The target is immunity protein Imm1 from Pseudonocardiaceae.

Target sequence: MVALRAWYDPDNDDEPIIVGTTADVDTFLDRLQADRAAMQVPPLMQLSRRDAEGWAVLHIGVNTDRGVLAHTDATGSFVTTNGTATDQPLTYDYMGHVREVPGNAEVPLDDVRRAVHEFVITNGARPTSVEWQPDEV

Starting minibinder sequence: MKERVNAFIFMLAFLKREFNRFKNQNKEKLANDEDFKELKEILEELEKIKEELEEEVDKGDVSEELKEFKDLQEEFHDKLHKLKIYIGRQ

Predicted structure:
């Protein structure tokens, strides 16, 4: 049984929203995509697991038709790459705080959705459906 | 409460990645920079509070400690942002 913790809204940080299915996560991704239109900086959410078997966290940014993923667990941290040379960093808004990602980290939003589905189905494993580059922690 | 603590610990992990990229990209300009030294000190304090939260969350109410952690993360981020602007104009 999958029970991931989703965090997005800085005004409602008292309790996580529980994500157990790919439909649950799609509801969140649709919310981020809709919210993007009213934001100067694209939104980013956190989806995590921590239990007796281990932990993993996925940060998910949504910027209209593109997005970014950052995956961290005990073995290391990675961020998506679109395969191009790095350029100026991009910014996303996590719970009211601006966060930078590498400029080449954005991938098509459809790829983001598939990878997040994979993270949910695997209960926290780093998705294999996108390309990754190491990201220092 | 435990889940809130974990959320903000993971938020710190994201911020540390940003800090490390900035540090590595600007080593010469940051050498002997006093504001950068302050950022390092704040990060050390954040790591100490993180450890305290991880130890105490199962033992009782850590709301005050978590607020301190969140406030210090905001201070760190604000100072990092300001320093990035200053360094970028050098």
């Amino acid at each position: 049984m999958v029970a991931l913790r989703a965090w997005y809204d800085p005004d409602n940080d008292d309790e996580p929203i529980i994500v157990g299915t790919t439909a649950d996560v799609d509801t969140f991704l649709d919310r981020l995509q809709a919210d993007r239109a009213a934001m100067q900086v694209p939104p980013l959410m956190q989806l995590s697991r921590r239990d007796a078997e281990g932990w993993a966290v996925l940060h998910i940014g949504v910027n209209t038709d593109r997005g970014v993923l950052a995956h961290t667990d005990a073995t290391g941290s990675f961020v998506t790459t679109n395969g191009t040379a790095t350029d100026q960093p991009l910014t996303y808004d996590y719970m009211g705080h601006v966060r930078e990602v590498p400029g080449n980290a954005e991938v098509p939003l459809d790829d983001v959705r598939r990878a997040v589905h994979e993270f949910v189905i695997t209960n926290g494993a780093r998705p294999t459906s996108v390309e990754w580059q190491p990201d220092e922690v | 409460m435990k889940e809130r603590v974990n959320a903000f610990i993971f938020m710190l992990a994201f911020l540390k990645r940003e800090f490390n990229r900035f540090k590595n990209q600007n080593k010469e300009k940051l050498a002997n920079d006093e504001d950068f030294k302050e950022l390092k000190e704040i990060l050390e304090e954040l790591e100490k509070i993180k450890e305290e939260l991880e130890e105490e969350v199962d033992k009782g109410d850590v709301s005050e400690e978590l607020k301190e952690f969140k406030d210090l993360q905001e201070e760190f981020h604000d100072k990092l942002h300001k320093l990035k602007i200053y360094i970028g104009r050098q």

All structures and outcomes here are computed, not measured, with each effect judged by comparing predicted interfaces.

With R4D/F14L, the binder's predicted association with the target deteriorates sharply. In the parent sequence, R4 on helix 1 forms salt bridges with target D13 and D14, while F14 lies against target L44, H59, R99 and V101. The design cannot be placed reliably, so its contacts are unknown. An aspartate facing two acids would plausibly be repelled, though the leucine may also contribute. Neither mutation is kept.

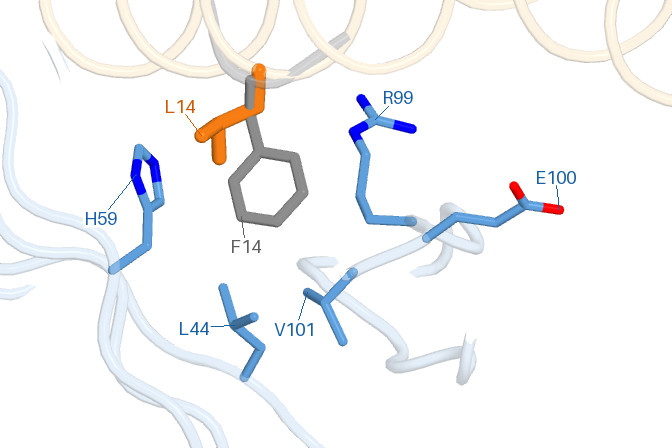
F14L overlaid on the parent's pose near target L44, H59, R99 and V101, with the old side chain gray, the new one orange and target residues blue. Each close-up shows one of several predicted models, with close polar atoms joined by dashes; the text goes by what most predictions agree on, which may be fewer bonds.

If R4M/A7N/E18D is tested, it should come out behind the parent sequence, which stays. No dependable pose emerges. Methionine removes the charge that pairs with target D13 and D14, asparagine puts a polar group where alanine meets target W7, and aspartate shortens a side chain that hydrogen-bonds to the backbone of target E100. Any of these could be responsible.

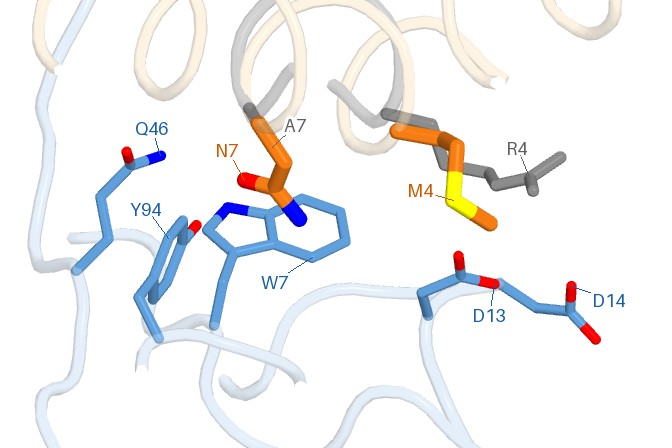
R4M and A7N overlaid on the parent's pose, beside target W7, D13 and D14.

Following F10I/N20W, predicted binding is greatly reduced, and the pair is dropped. Binder F10 normally rests among target Q46, S48, W55 and V57, and binder N20 hydrogen-bonds to the backbone of target V137. Isoleucine may fill the ring's site poorly, and tryptophan may disrupt that bond, but the modelled complex is too uncertain to tell.

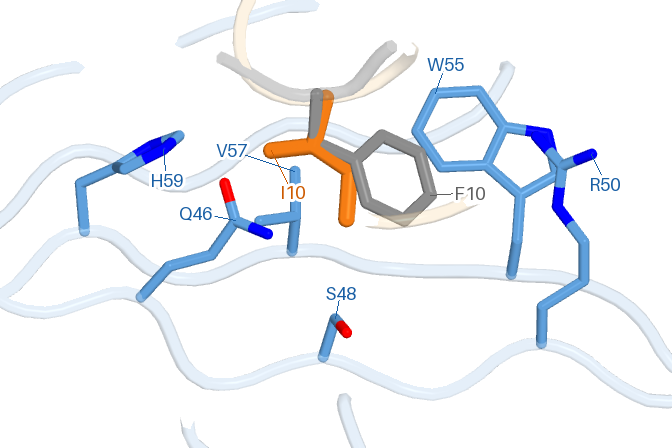
F10I superimposed on the parent's pose among target Q46, S48, W55 and V57.

With F10N/F14W, modelled association weakens, so the parent sequence stands. Binder position 10 trades the ring that meets target W55 and V57 for a small amide, while position 14 gains bulk near target H59 and R99. Lost nonpolar packing and crowding are both possible, with no trustworthy pose to separate them.

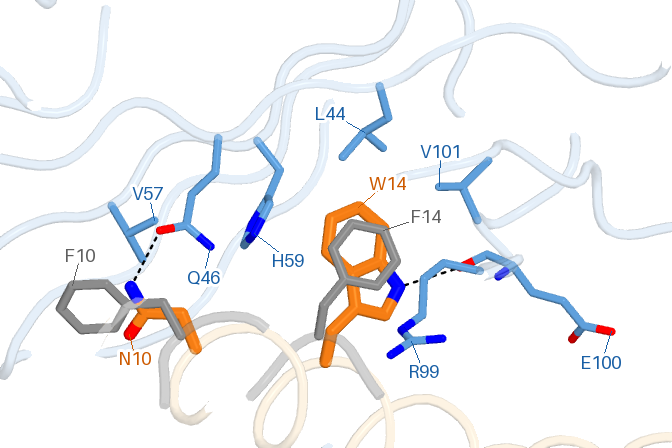
F10N and F14W with target Q46, V57, H59 and R99.

A7L/L15F is expected to come out far ahead of the parent sequence. Binder L7 keeps alanine's contact with target W7 and also reaches M95, while position 15 shifts from target R99 to H97. Nearby, binder F10 exchanges target Q46 for R50, and binder F14 exchanges target L44 for Y94. The larger nonpolar side chains probably cover the target's Y94 to H97 stretch better, though neither can be credited alone. Both enter the parent sequence.

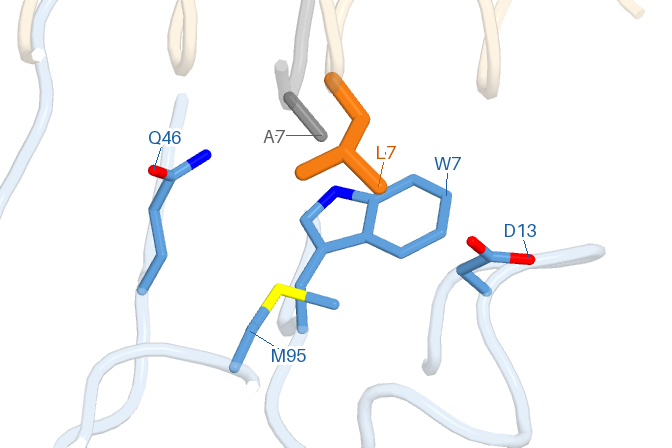
A7L with target W7, D13, Q46 and M95.

Following R4K/F14Q, computed binding falls steeply, and both mutations are discarded. The binder has no well-defined placement. Lysine keeps the positive charge but may not reproduce arginine's hold on the backbone of target D13 and the two acidic side chains. Glutamine meanwhile replaces a ring lying against target H59, Y94 and R99, so the cause is ambiguous.

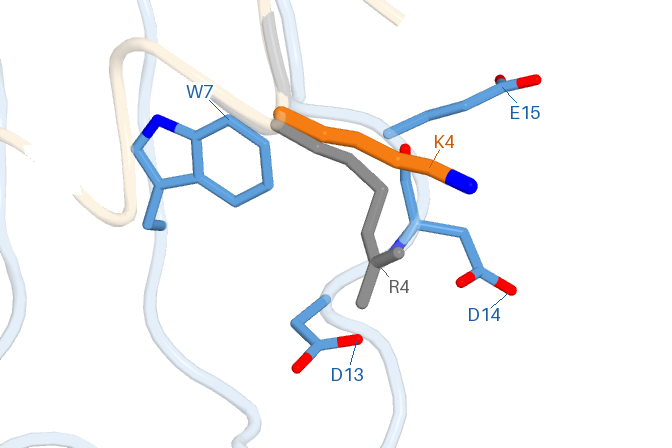
R4K overlaid on the parent's pose near target W7, D13, D14 and E15.

With F8V/E18F, predicted association is much poorer, and the parent sequence is retained. Binder F8 only grazes target D13, and binder E18 only grazes target V98. These slight contacts do not explain the loss, and the design yields no reliable pose.

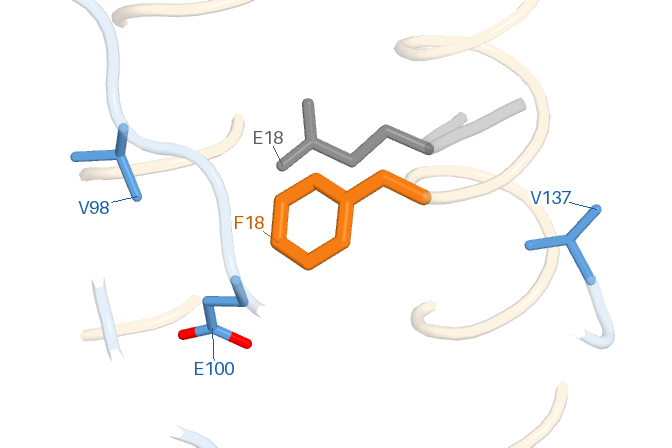
E18F with target V98, E100 and V137.

If E3D/F8Y/E74T is tested, it should come out ahead of the parent sequence. Binder D3 preserves the salt bridge to target R5 and the packing against W7 and P16. Binder Y8, with its added hydroxyl, hydrogen-bonds to target D13. On helix 3, T74 sits more firmly against target H97, and binder H77 gains a hydrogen bond to the backbone of target V98. The new polar bonds are a plausible source of the gain, and all three mutations are carried forward.

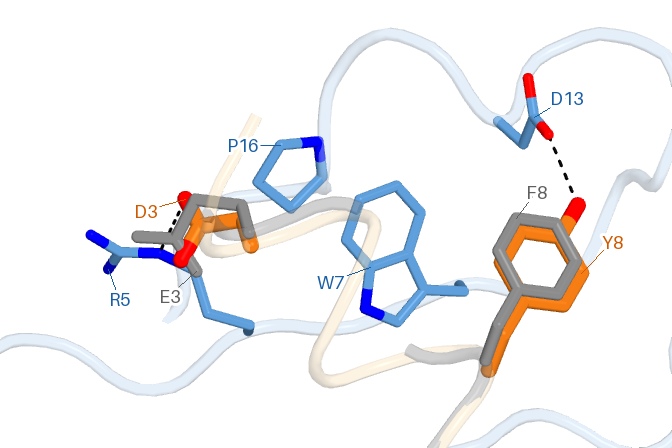
E3D and F8Y with target R5, W7, D13 and P16.

Following R4E/L7T/E18N, binding is predicted to be greatly reduced, and nothing is kept. The new arrangement is uncertain. Glutamate reverses the charge facing target D13, and threonine offers target W7 less nonpolar surface than leucine, so both are reasonable suspects. Binder E18 has little direct contact to lose.

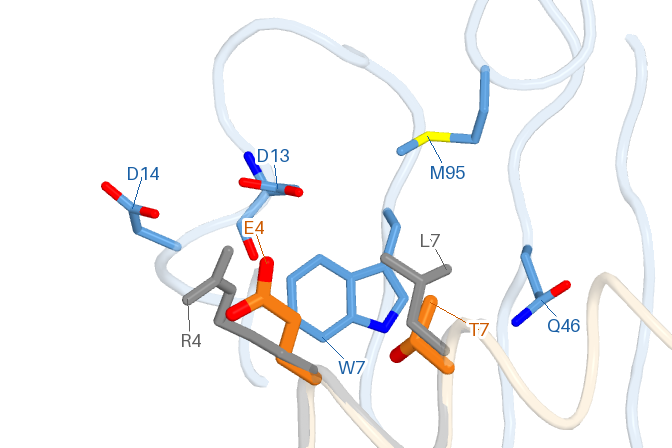
R4E and L7T superimposed on the parent's pose, with target W7, D13, D14 and M95.

With R17S/N20K/R21K, modelled association deteriorates severely, and the design is set aside. In the parent sequence, R17 and R21 both form salt bridges with target D135, and R17 also hydrogen-bonds to target S77 and the D135 backbone. Binder S17 merely brushes target V137, and K20 finds no stable partner. Binder K21 keeps the bond to the backbone of target E136 but loses the salt bridge. Letting go of D135 likely loosens the hold on the target's acidic tail.

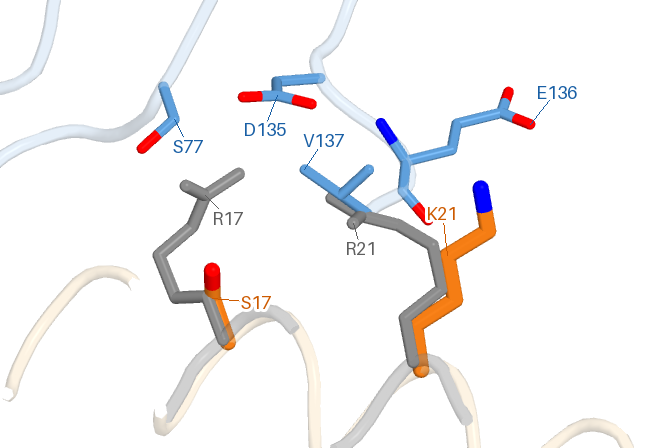
R17S and R21K with target S77, D135, E136 and V137.

L7W/M11Y is expected to land far behind the parent sequence and is not adopted. The new tryptophan reaches beyond target W7 to Q46, Y94 and M95, and the tyrosine leaves target M95 and hydrogen-bonds to H97. However, binder R4 and Y8 lose their packing against target D13, and binder F15 loses target Y94. The bulkier rings may gain their contacts by displacing useful neighbors.

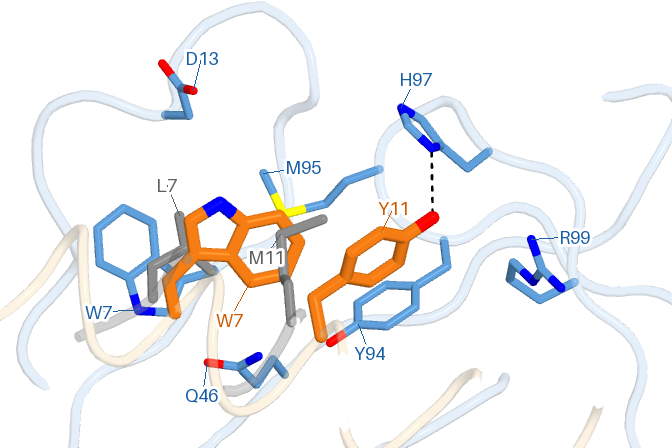
Binder L7W and M11Y with target W7, Q46, Y94, M95 and H97.

Following F10M/E18K, computed binding drops heavily, leaving the parent sequence unchanged. No credible pose is available. Flexible methionine may be a poor substitute for a flat ring against target S48, R50, W55 and V57, as isoleucine and asparagine may have been. An effect of the charge reversal at binder position 18 cannot be excluded.

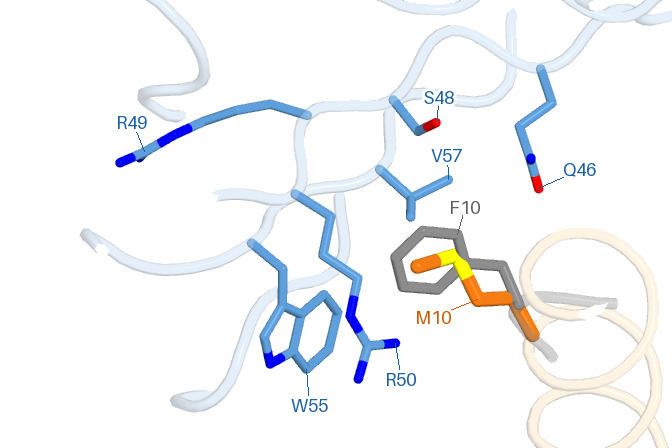
F10M with target S48, R50, W55 and V57.

With R4E/E18L, predicted association is far weaker, and the pair is rejected. The binder again lacks a settled position. Glutamate cannot replace arginine's salt bridge to target D13 and is probably repelled by that loop, whereas leucine replaces a residue with only a marginal contact to target V98.

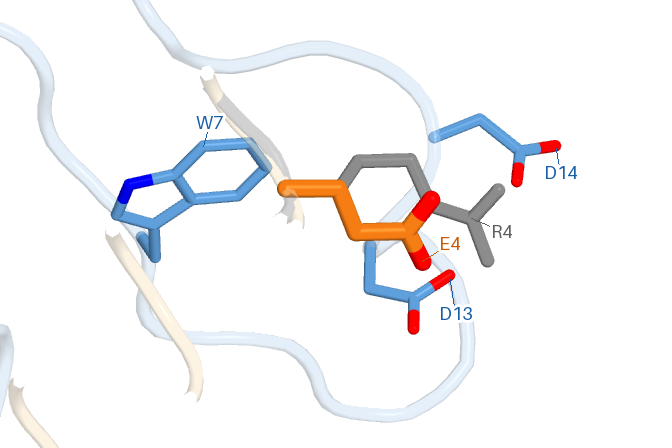
R4E overlaid on the parent's pose beside target W7, D13 and D14.

If M11F/R21H is tested, it should trail the parent sequence by a wide margin, so neither mutation stays. Binder F11 keeps target Y94 and M95 and adds H97, but binder F15 loses Y94 and T74 loses H97. Binder H21 still bonds to the backbone of target E136 but makes no salt bridge with D135, whose backbone also loses its bond to binder R17. Competition for space around H97 and a looser hold on the tail could both matter.

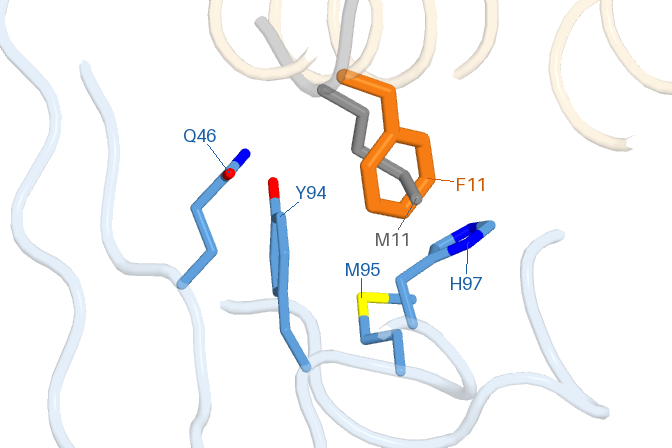
M11F with target Q46, Y94, M95 and H97.

Following A13I/F14D, predicted binding is enhanced. Binder I13 reaches target W55, where alanine had no consistent contact. The aspartate at binder position 14 stays against target Y94 and R99, adds H59, and forms a salt bridge with R99. Binder K84 also pairs with target E100. This site apparently does not need a ring when a complementary charge is offered, although the isoleucine could account for the gain. Both mutations join the parent sequence.

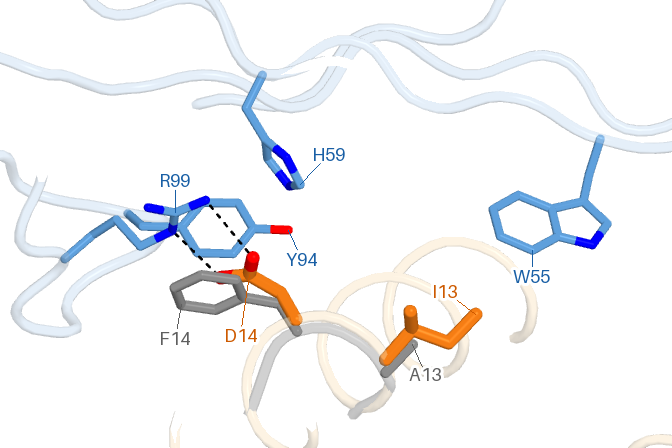
A13I and F14D with target W55, H59, Y94 and R99.

With R4E/F15Y, modelled association deteriorates, and the mutations are dropped. Binder E4 still touches target D13 and D14, but the salt bridge and backbone hydrogen bond to D13 give way to a close approach of like charges. Binder Y15 keeps target H97 and loses Y94. Repulsion fits the earlier designs with an acid at position 4, though the lost packing may share the blame.

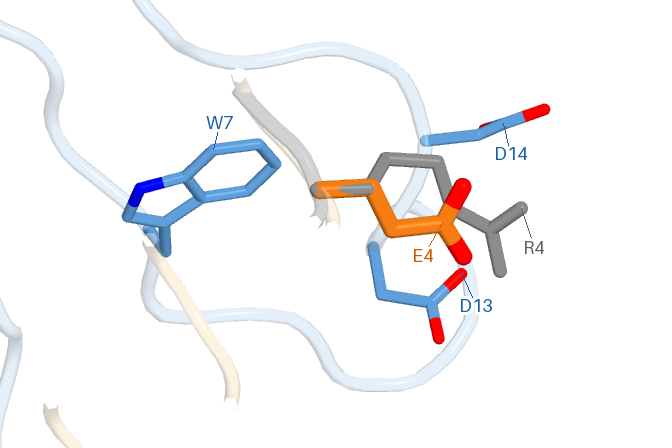
R4E with target W7, D13 and D14.

The best design overall carries E3D/A7L/F8Y/A13I/F14D/L15F/E74T. It is predicted to bind far better than the starting sequence, and its interface is modelled with confidence.

Final sequence: MKDRVNLYIFMLIDFKREFNRFKNQNKEKLANDEDFKELKEILEELEKIKEELEEEVDKGDVSEELKEFKDLQTEFHDKLHKLKIYIGRQ

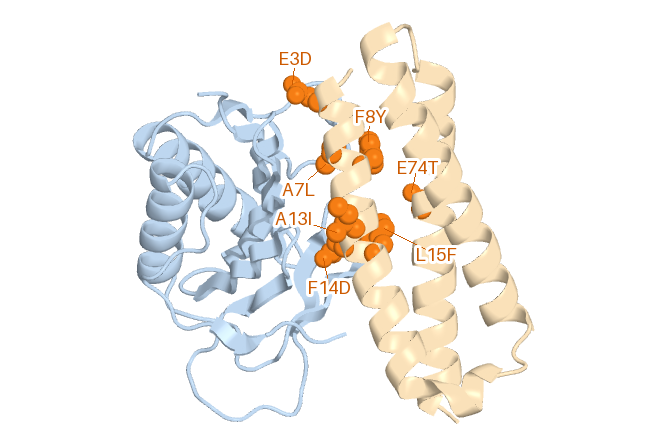
The whole final complex, with the target pale blue, the binder pale orange and side chains that differ from the start as orange spheres.

The predictions favor a binder whose first helix lays nonpolar side chains across the target's strands, with complementary charges on either side. Because mutations were always combined, each positional preference is an inference. In the middle, the favored binder residues are L7 against target W7 and M95, F10 and I13 against target W55, M11 against target Y94 and M95, and F15 against target Y94 and H97. Binder position 14 accommodates an aspartate paired with target R99.

Near the start of that helix, the predictions favor an acid at position 3 for target R5, and R4 and a hydrogen-bonding Y8 for target D13. Farther along, they favor arginines at 17 and 21 for the target's D135 to V137 tail. Helix 3 adds support, with binder K70, T74, H77 and K84 meeting target D13, H97, V98 and E100, respectively.

The predictions disfavor designs that replace binder R4, remove the ring at 10, put a polar residue or tryptophan at 7, put an aromatic ring at 11, or give up the salt bridges to target D135. Every design that changes binder E18 also fares worse, although its contacts do not show why.